The target is YncB, an endonuclease of the thermonuclease family from Stella. The site on it consists of two helical stretches and the loop between them, offering a mix of charged side chains, hydrophobic surface and exposed backbone.

Target sequence: MTPHRSRPWLHAALCILALVSGACTQMDGGTPVATAPAAAPAPPPPPADQVNGRATVLEGDVLEIEGQRVRLQAVDAPDAKTAQGKRALIELKRIIGREPVRCDLVELEPPAPKGRQGWIGRCVAGGVDIAQELVRRGWARALQRYGDSYVIEEASARAAGRGMWPKPPPAKPATRQRQTG

Our starting design, a 92-residue minibinder: MPGLSKEEREKFSPEELEAIDKLANILVEMIKENAGLPDKAERALIELLKIGLHQFAEEVKKKGLSKEEREKLAQQYKSALKKIFEEYLKNN

The two are predicted to dock like this:
């Protein structure tokens, strides 16, 4: 057994050396607090940067872990009210299987008029990036506003006609086109 | 290993992002050209391409390359990733 991990920390080691020479000093300007009307309840503080435990799947791209609602970052499953959204939910359950789920909590969801505000996170089950696998299986779209996170996986799902994507037309015979020139 | 997140993209200049996006488009075309691979090989290709894109982005950021240098580097990455995957297929 060769536990030869890649050396991604080689770049981190170089960054550590650069940090020794530089100071990360942050100046927080104090803001005078004017008396304000009572605001809407603030969301609870993040419980930690991470949650870990048995997940309940709520929608094709939403789960709950240790009481925390977590929406998968950078993906968008079909609407939960549709047949495709229900199939996406089933598929997310299959991806997770019996594995505990660990999520890094990245940011708060935008407030919603109804429902509970939760977190947006990156989640892993059994060593699998579950958003990545959901997109690869064709049950979520890669969100363009999140850059390139899962565009390769979506391209793969589309090319193969997986999940919600239409089946591609049957392959034409090889490009043995006869030149008439 | 995901591709570049929104947060990661914010660390790059518009010119650097142009180079990163050009390579990403090339890699998407490689995926389309390799439709129909067995599941294991497709997963390997996806992971290889994502690793390559991430390494390219980091190298572009660290080296402060000119536009011409970024284009040359992207072509080198394309060629290297293609060769690595072809070798994977020969051995699997």
């Amino acid at each position: 057994m060769t536990p030869h991990r890649s050396r991604p920390w080689l770049h981190a080691a170089l960054c550590i050396l650069a940090l020794v020479s530089g100071a990360c000093t942050q100046m927080d300007g104090g803001t005078p607090v004017a008396t304000a009307p009572a605001a809407a309840p603030a969301p609870p503080p993040p419980p930690a940067d991470q949650v870990n435990g048995r997940a309940t799947v709520l929608e094709g791209d939403v789960l709950e872990i240790e009481g925390q609602r977590v929406r998968l970052q950078a993906v968008d499953a079909p609407d939960a009210k549709t047949a495709q959204g229900k199939r996406a939910l089933i598929e997310l359950k299959r991806i997770i299987g019996r594995e505990p789920v660990r999520c890094d909590l990245v940011e708060l969801e935008p407030p919603a008029p109804k429902g509970r505000q939760g977190w947006i996170g990156r989640c892993v089950a059994g060593g699998v990036d579950i958003a990545q696998e959901l997109v690869r299986r064709g049950w979520a779209r890669a969100l363009q506003r999140y850059g390139d996170s899962y565009v390769i996986e979506e391209a793969s799902a589309r090319a193969a006609g997986r999940g919600m994507w239409p089946k591609p037309p049957p392959a034409k015979p090889a490009t043995r086109q006869r030149q008439t020139g | 290993m995901p591709g570049l997140s929104k947060e990661e993209r914010e660390k790059f200049s518009p010119e650097e992002l142009e180079a990163i996006d050009k390579l990403a488009n090339i890699l998407v075309e490689m995926i389309k050209e390799n439709a129909g691979l067995p599941d294991k090989a497709e997963r390997a290709l996806i992971e290889l391409l994502k690793i390559g894109l991430h390494q390219f982005a980091e190298e572009v950021k660290k080296k402060g390359l000119s536009k011409e240098e970024r284009e040359k580097l992207a072509q080198q990455y394309k060629s290297a990733l293609k060769k690595i995957f072809e070798e994977y297929l020969k051995n699997n």

The binder's opening loop and first helix lie along the target loop, from Tyr146 to Tyr150. Its second and third helices cover target Ile152, and the third also reaches Glu133, Arg136 and Glu153.

No measured affinities lie behind what follows: structures and rankings alike are predictions. We compare each variant with the best design so far, which we call the reference.

## Lysine 32

We begin in the binder's second helix with p.Lys32Glu, which ranks lower than the starting design. The lysine has no lasting contact with the target, and the glutamate only grazes target Ala159. Those contacts do not explain the drop.

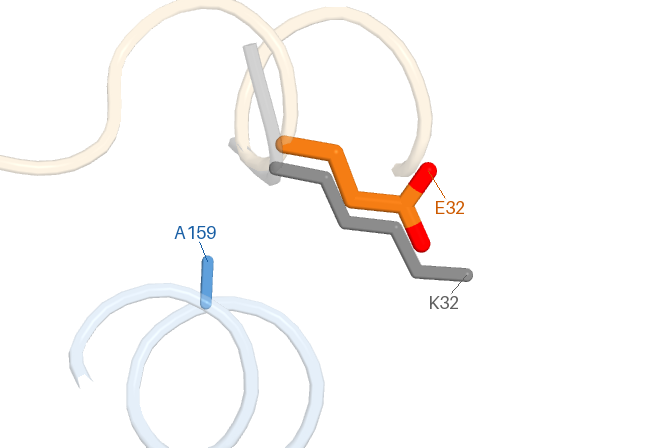
Here p.Lys32Glu is shown near Ala159, with the old side chain gray, the new one orange and target residues blue. Dashes in these pictures mark polar contacts in a single prediction; the description keeps to bonds found in a majority of the models.

## Isoleucine 31

Next door, p.Ile31Tyr ranks far lower. The isoleucine rests against target Ile152, Ala155 and Ser156, whereas the tyrosine variant cannot be placed with confidence. A compact hydrocarbon probably fits this patch better than a ring with a polar tip.

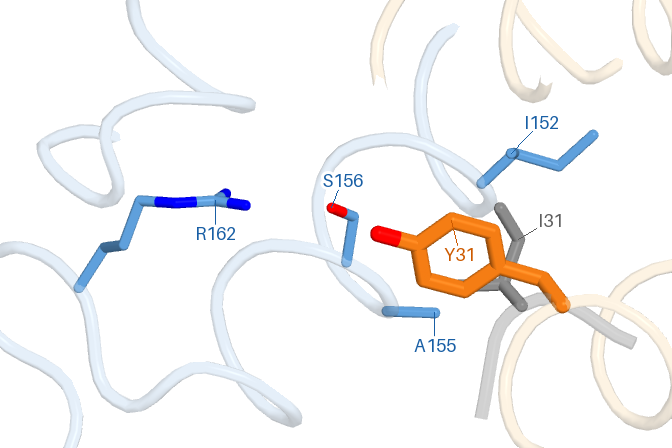
The p.Ile31Tyr variant is overlaid on the reference pose, by target Ile152, Ala155 and Ser156.

## Proline 2

In the binder's opening loop, p.Pro2Tyr ranks lower. Proline lies against target Tyr150, while tyrosine moves to Val151. Binder Gly3 gains a backbone hydrogen bond to target Asp148, but binder Leu4 loses one to Ser149, and binder Arg9 leaves Gly147. The larger residue seems to disturb how the two loops pair.

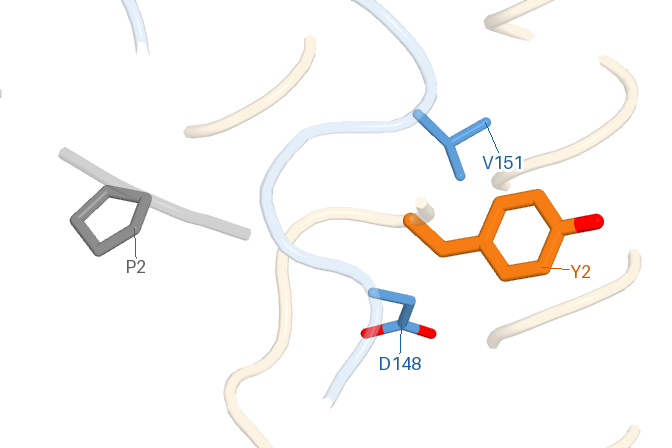
We see p.Pro2Tyr with target Asp148 and Val151.

## Arginine 43

Moving to the third helix, p.Arg43Gln ranks far lower. The arginine forms a salt bridge with target Glu133 and lies along Arg136, despite the positive charge there and on Arg137. Glutamine yields no reliable pose, suggesting that the bridge and packing outweigh the repulsion.

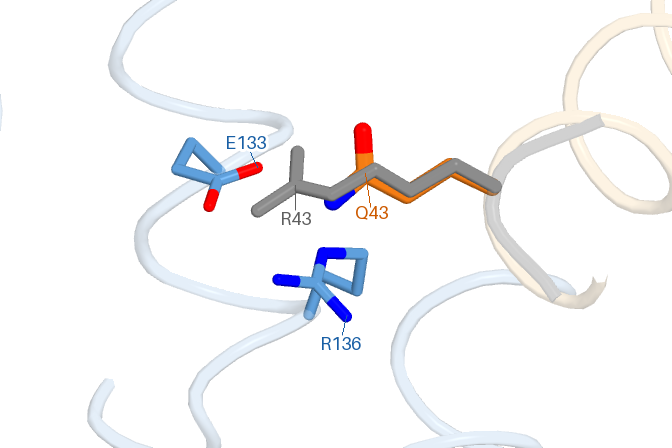
Target Glu133 and Arg136 appear with p.Arg43Gln, placed on the reference pose.

## Lysine 50

Further along that helix, p.Lys50Gln also ranks far lower. Lysine packs against target Glu153, pairs with its charge and hydrogen-bonds to the backbone of Ser149. Glutamine can donate hydrogen bonds but is shorter and neutral, which may be why the pose becomes uncertain.

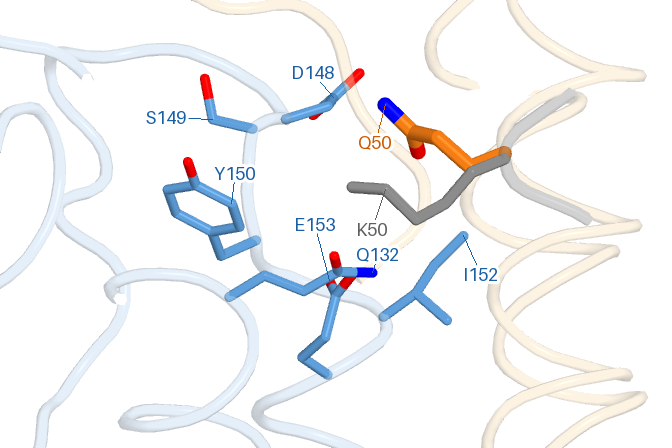
The p.Lys50Gln variant is set on the reference pose, near target Ser149 and Glu153.

## Aspartate 21 and lysine 50

Together, p.Asp21Gln and p.Lys50Gly rank lower. In the second helix, glutamine removes a negative charge from beside target Asp148 and makes no stable contact. Glycine gives up the lysine's interactions and just brushes target Ile152. The binder shifts, bringing its Leu49 onto Ile152, while its Gly3 and Leu4 lose their backbone bonds to the target loop.

We cannot separate the two effects, or say why this pair keeps a pose when p.Lys50Gln does not.

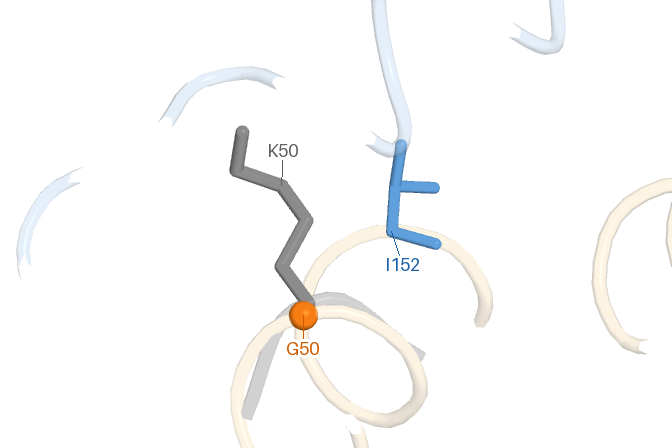
This view shows p.Lys50Gly beside target Ile152.

## Lysine 6 and arginine 43

The variant combining p.Lys6Tyr and p.Arg43Glu ranks far lower, and its placement is unreliable. In the reference, Lys6 of the first helix leans on target Tyr146. Glutamate at 43 would turn the attraction to target Glu133 into repulsion. That could be enough, given the glutamine result, but the tyrosine may contribute.

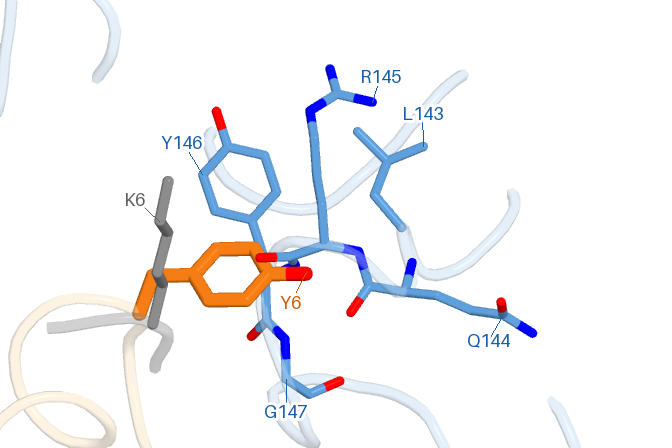
On the reference pose, p.Lys6Tyr is drawn near target Arg145, Tyr146 and Gly147.

## Proline 2 and the target loop

With p.Pro2Leu, the design ranks far lower. Proline's contact with target Tyr150 gives way to no dependable pose at all. Two larger residues have now cost us here, so space may be limited, though size cannot explain why leucine fares worse than tyrosine.

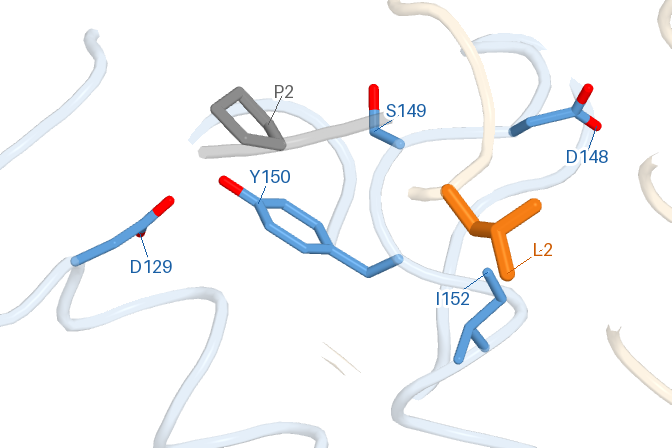
Target Asp148, Ser149 and Tyr150 accompany p.Pro2Leu, overlaid on the reference pose.

## Glutamate 42 and lysine 50

Pairing p.Glu42Gln with p.Lys50Gln gives a variant that ranks far lower and has no convincing pose. Glu42, in the third helix, bridges target Arg136 and Arg162 and hydrogen-bonds to Ser156. An amide cannot keep those salt bridges, but p.Lys50Gln is already very costly alone, so we learn little about position 42.

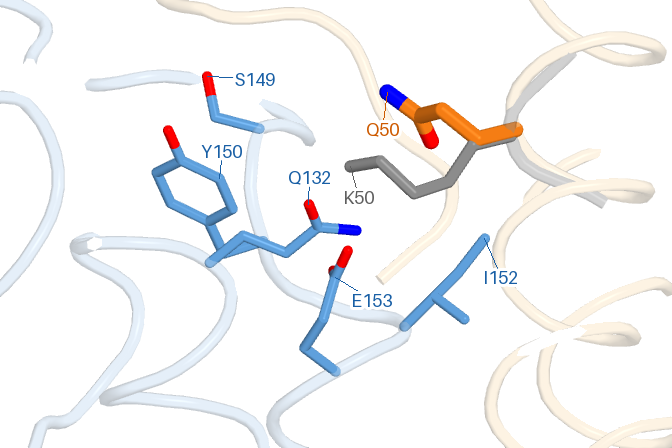
The p.Lys50Gln substitution of this pair is shown on the reference pose, by target Gln132, Ser149 and Glu153.

## Alanine 35 and isoleucine 46

Now take p.Ala35Leu with p.Ile46Tyr, which together rank far lower. Ala35, in the loop after the second helix, skims target Ala159. Ile46, in the third helix, nestles against target Arg136, Ile152 and Glu153. Both substitutions add bulk, and either might crowd the interface enough to leave the pose unresolved, as it is here.

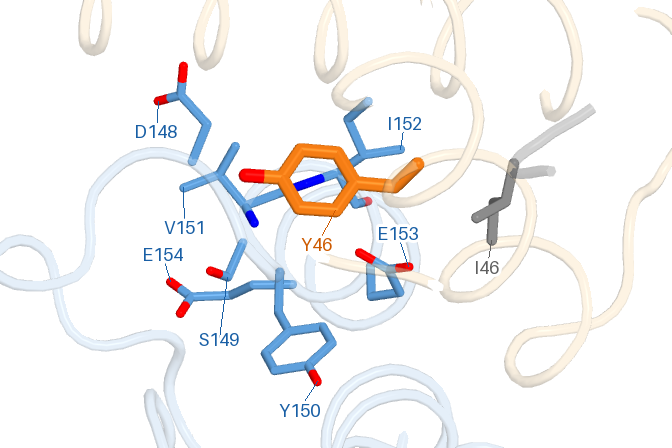
We see p.Ile46Tyr on the reference pose, near target Ile152 and Glu153.

## Aspartate 39

Early in the third helix, p.Asp39Asn ranks far lower. Aspartate forms a salt bridge with target Arg136, and with asparagine no trustworthy pose emerges. The two are almost the same shape, so the charge is very likely what matters.

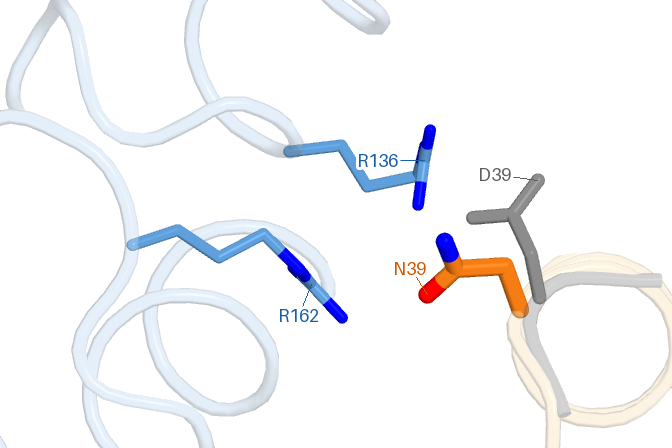
Target Arg136 and Arg162 are drawn with p.Asp39Asn, placed on the reference pose.

## Leucine 49

The conservative p.Leu49Ile, also in the third helix, ranks lower. Isoleucine packs against target Ile152, which leucine scarcely reaches, but binder Gly3 loses its backbone bond to target Ser149. Closer packing in one place may be paid for in another.

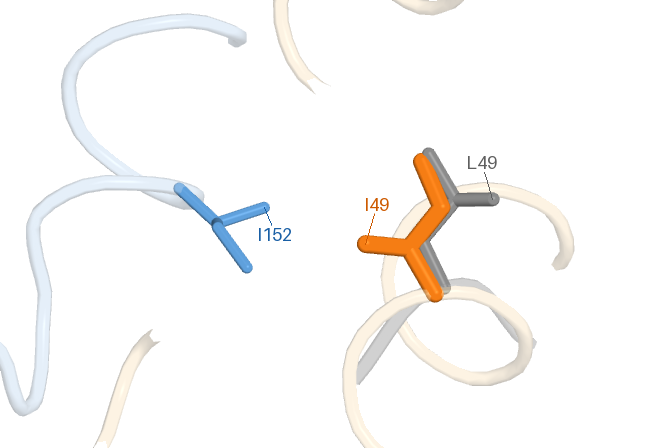
Here p.Leu49Ile sits next to target Ile152.

## Alanine 24

In the second helix, p.Ala24Asn ranks higher and becomes the reference. Alanine lightly touches target Asp148, and asparagine extends that faint contact to Ile152. Elsewhere, the backbone of binder Met1 hydrogen-bonds to target Gln132, binder Arg9 packs against Asp148, and binder Gln76 meets Val20. A longer polar side chain may suit the neighborhood of Asp148, though the gain could lie in those other adjustments.

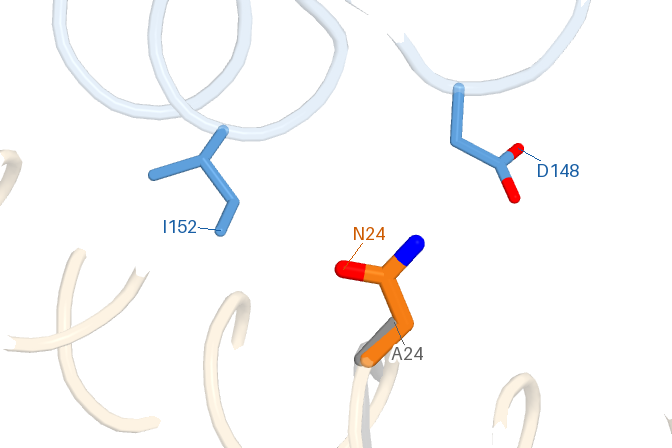
This close-up shows p.Ala24Asn with target Asp148 and Ile152.

## Glutamate 42

Against the new reference, p.Glu42Ser ranks far lower, with no settled pose. Serine has neither the reach nor the charge to bridge target Arg136 and Arg162. This time the substitution stands alone, so we can tie the loss to position 42.

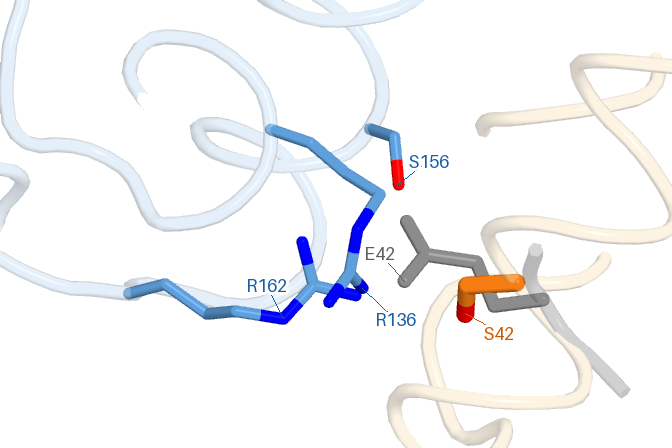
The p.Glu42Ser variant is laid on the reference pose, by target Arg136, Ser156 and Arg162.

## Isoleucine 31 revisited

Next comes p.Ile31His, which ranks far lower. As with tyrosine, the packing on target Ile152, Ala155 and Ser156 is replaced by an uncertain pose. Both results suggest that polar rings fit this patch poorly.

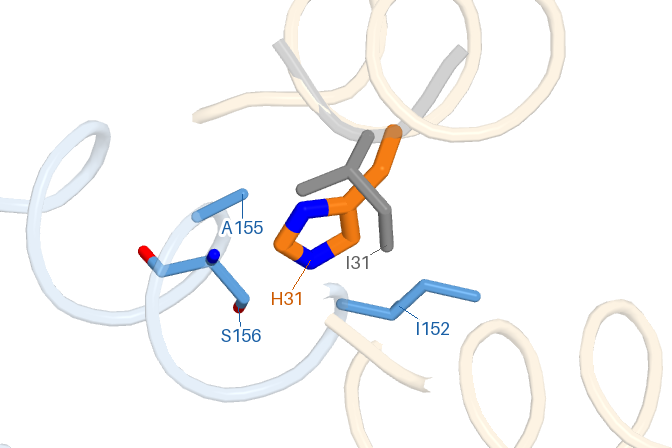
Target Ile152, Ala155 and Ser156 are shown with p.Ile31His, overlaid on the reference pose.

## Proline 2 revisited

The substitution p.Pro2Ser ranks higher, and we carry it forward alongside Asn24. In the reference, proline touches target Ser149 and Tyr150, while serine keeps only Ser149. Binder Met1 and Lys50 lose their hydrogen bonds to target Gln132 and Ser149 respectively, and binder Gln76 leaves Val20.

Lost contacts do not explain a gain. Perhaps a small, flexible residue lets the loop settle where leucine and tyrosine do not.

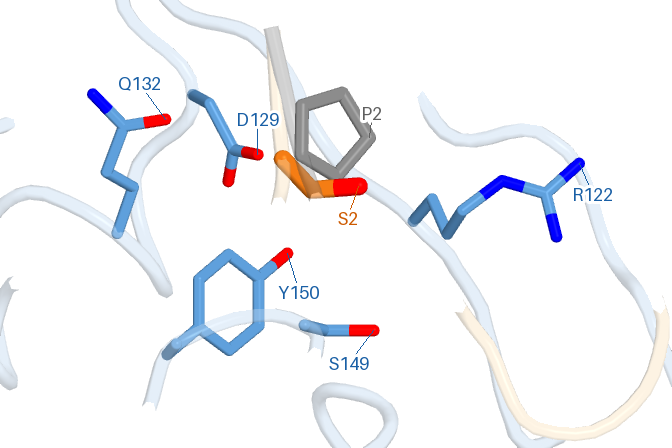
We see p.Pro2Ser near target Gln132, Ser149 and Tyr150.

## Isoleucine 46

On this background, p.Ile46Arg ranks far lower, and the binder cannot be located reliably. Arginine might in principle pair with target Glu153, but it replaces compact packing on Ile152 with a long, charged chain beside Arg136. Crowding and repulsion are both plausible.

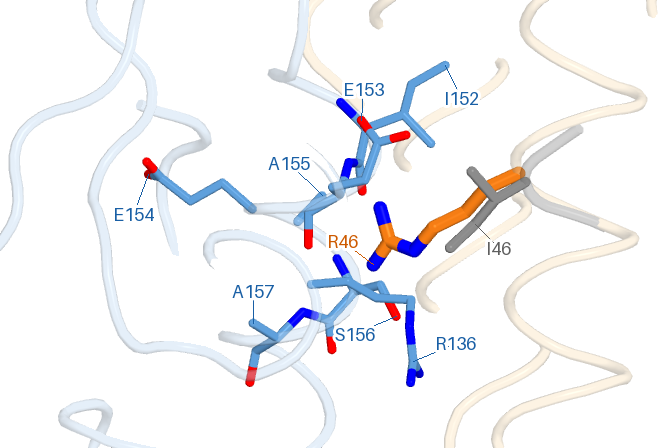
On the reference pose, p.Ile46Arg is drawn with target Arg136, Ile152 and Glu153.

## Asparagine 24 and methionine 30

In the second helix, p.Asn24Lys with p.Met30Ile ranks higher, and both are kept. Asn24, which by now hydrogen-bonds to target Asp148, gives way to a lysine that forms a salt bridge with it and packs against both Asp148 and Val151. Neither residue at 30 holds a contact with the target. The lysine offers the clearer explanation, but no variant tests it alone.

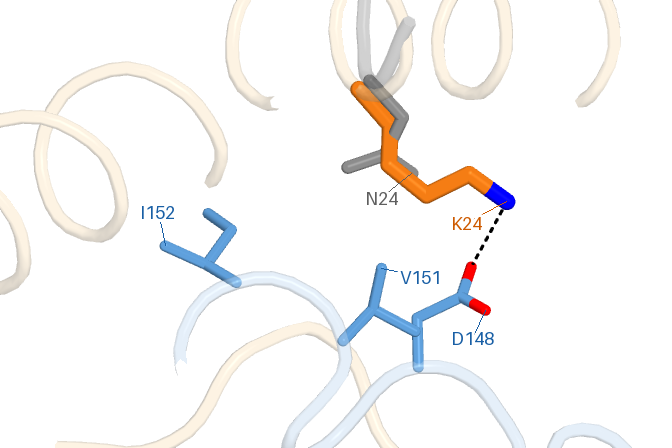
Here p.Asn24Lys is shown with target Asp148, Val151 and Ile152.

## The resulting design

That variant is our best overall. It carries p.Pro2Ser, p.Ala24Lys and p.Met30Ile, ranks far higher than the start and has a confidently predicted interface.

Final sequence: MSGLSKEEREKFSPEELEAIDKLKNILVEIIKENAGLPDKAERALIELLKIGLHQFAEEVKKKGLSKEEREKLAQQYKSALKKIFEEYLKNN

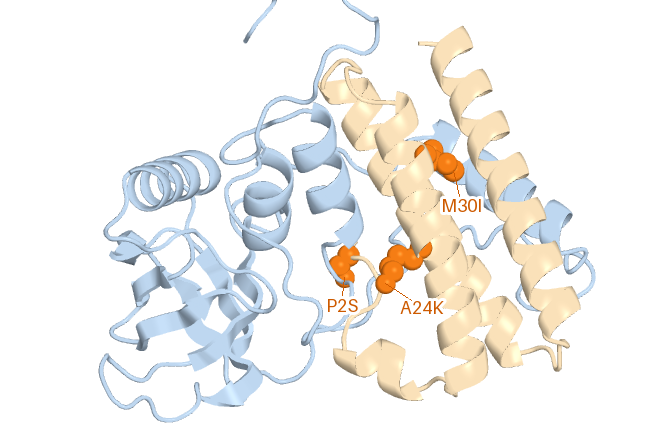
The whole final complex has the target in pale blue and the binder in pale orange, with side chains that differ from the start as orange spheres.

In this model, the binder's third and fourth helices also meet a hydrophobic helix near the target's N-terminus. Binder Ile84, for example, packs against target Trp9, Ala13, Ile16 and Leu17. No variant tests that surface directly.

So what does this target want? The predictions favor matched charges along the binder's third helix: acids at 39 and 42 facing target Arg136, with 42 also reaching Arg162, then arginine at 43 for Glu133 and lysine at 50 for Glu153. They favor compact hydrophobic isoleucines at 31 and 46, against target Ile152.

Along the target loop, they favor a small residue at binder position 2 and preserved backbone pairing through positions 3 and 4. At 24, they favor a longer polar side chain facing target Asp148, with lysine in the best design, alongside Ile30. They warn against neutralizing the third helix's salt bridges, putting polar rings at 31 or arginine at 46, and adding bulk at position 2.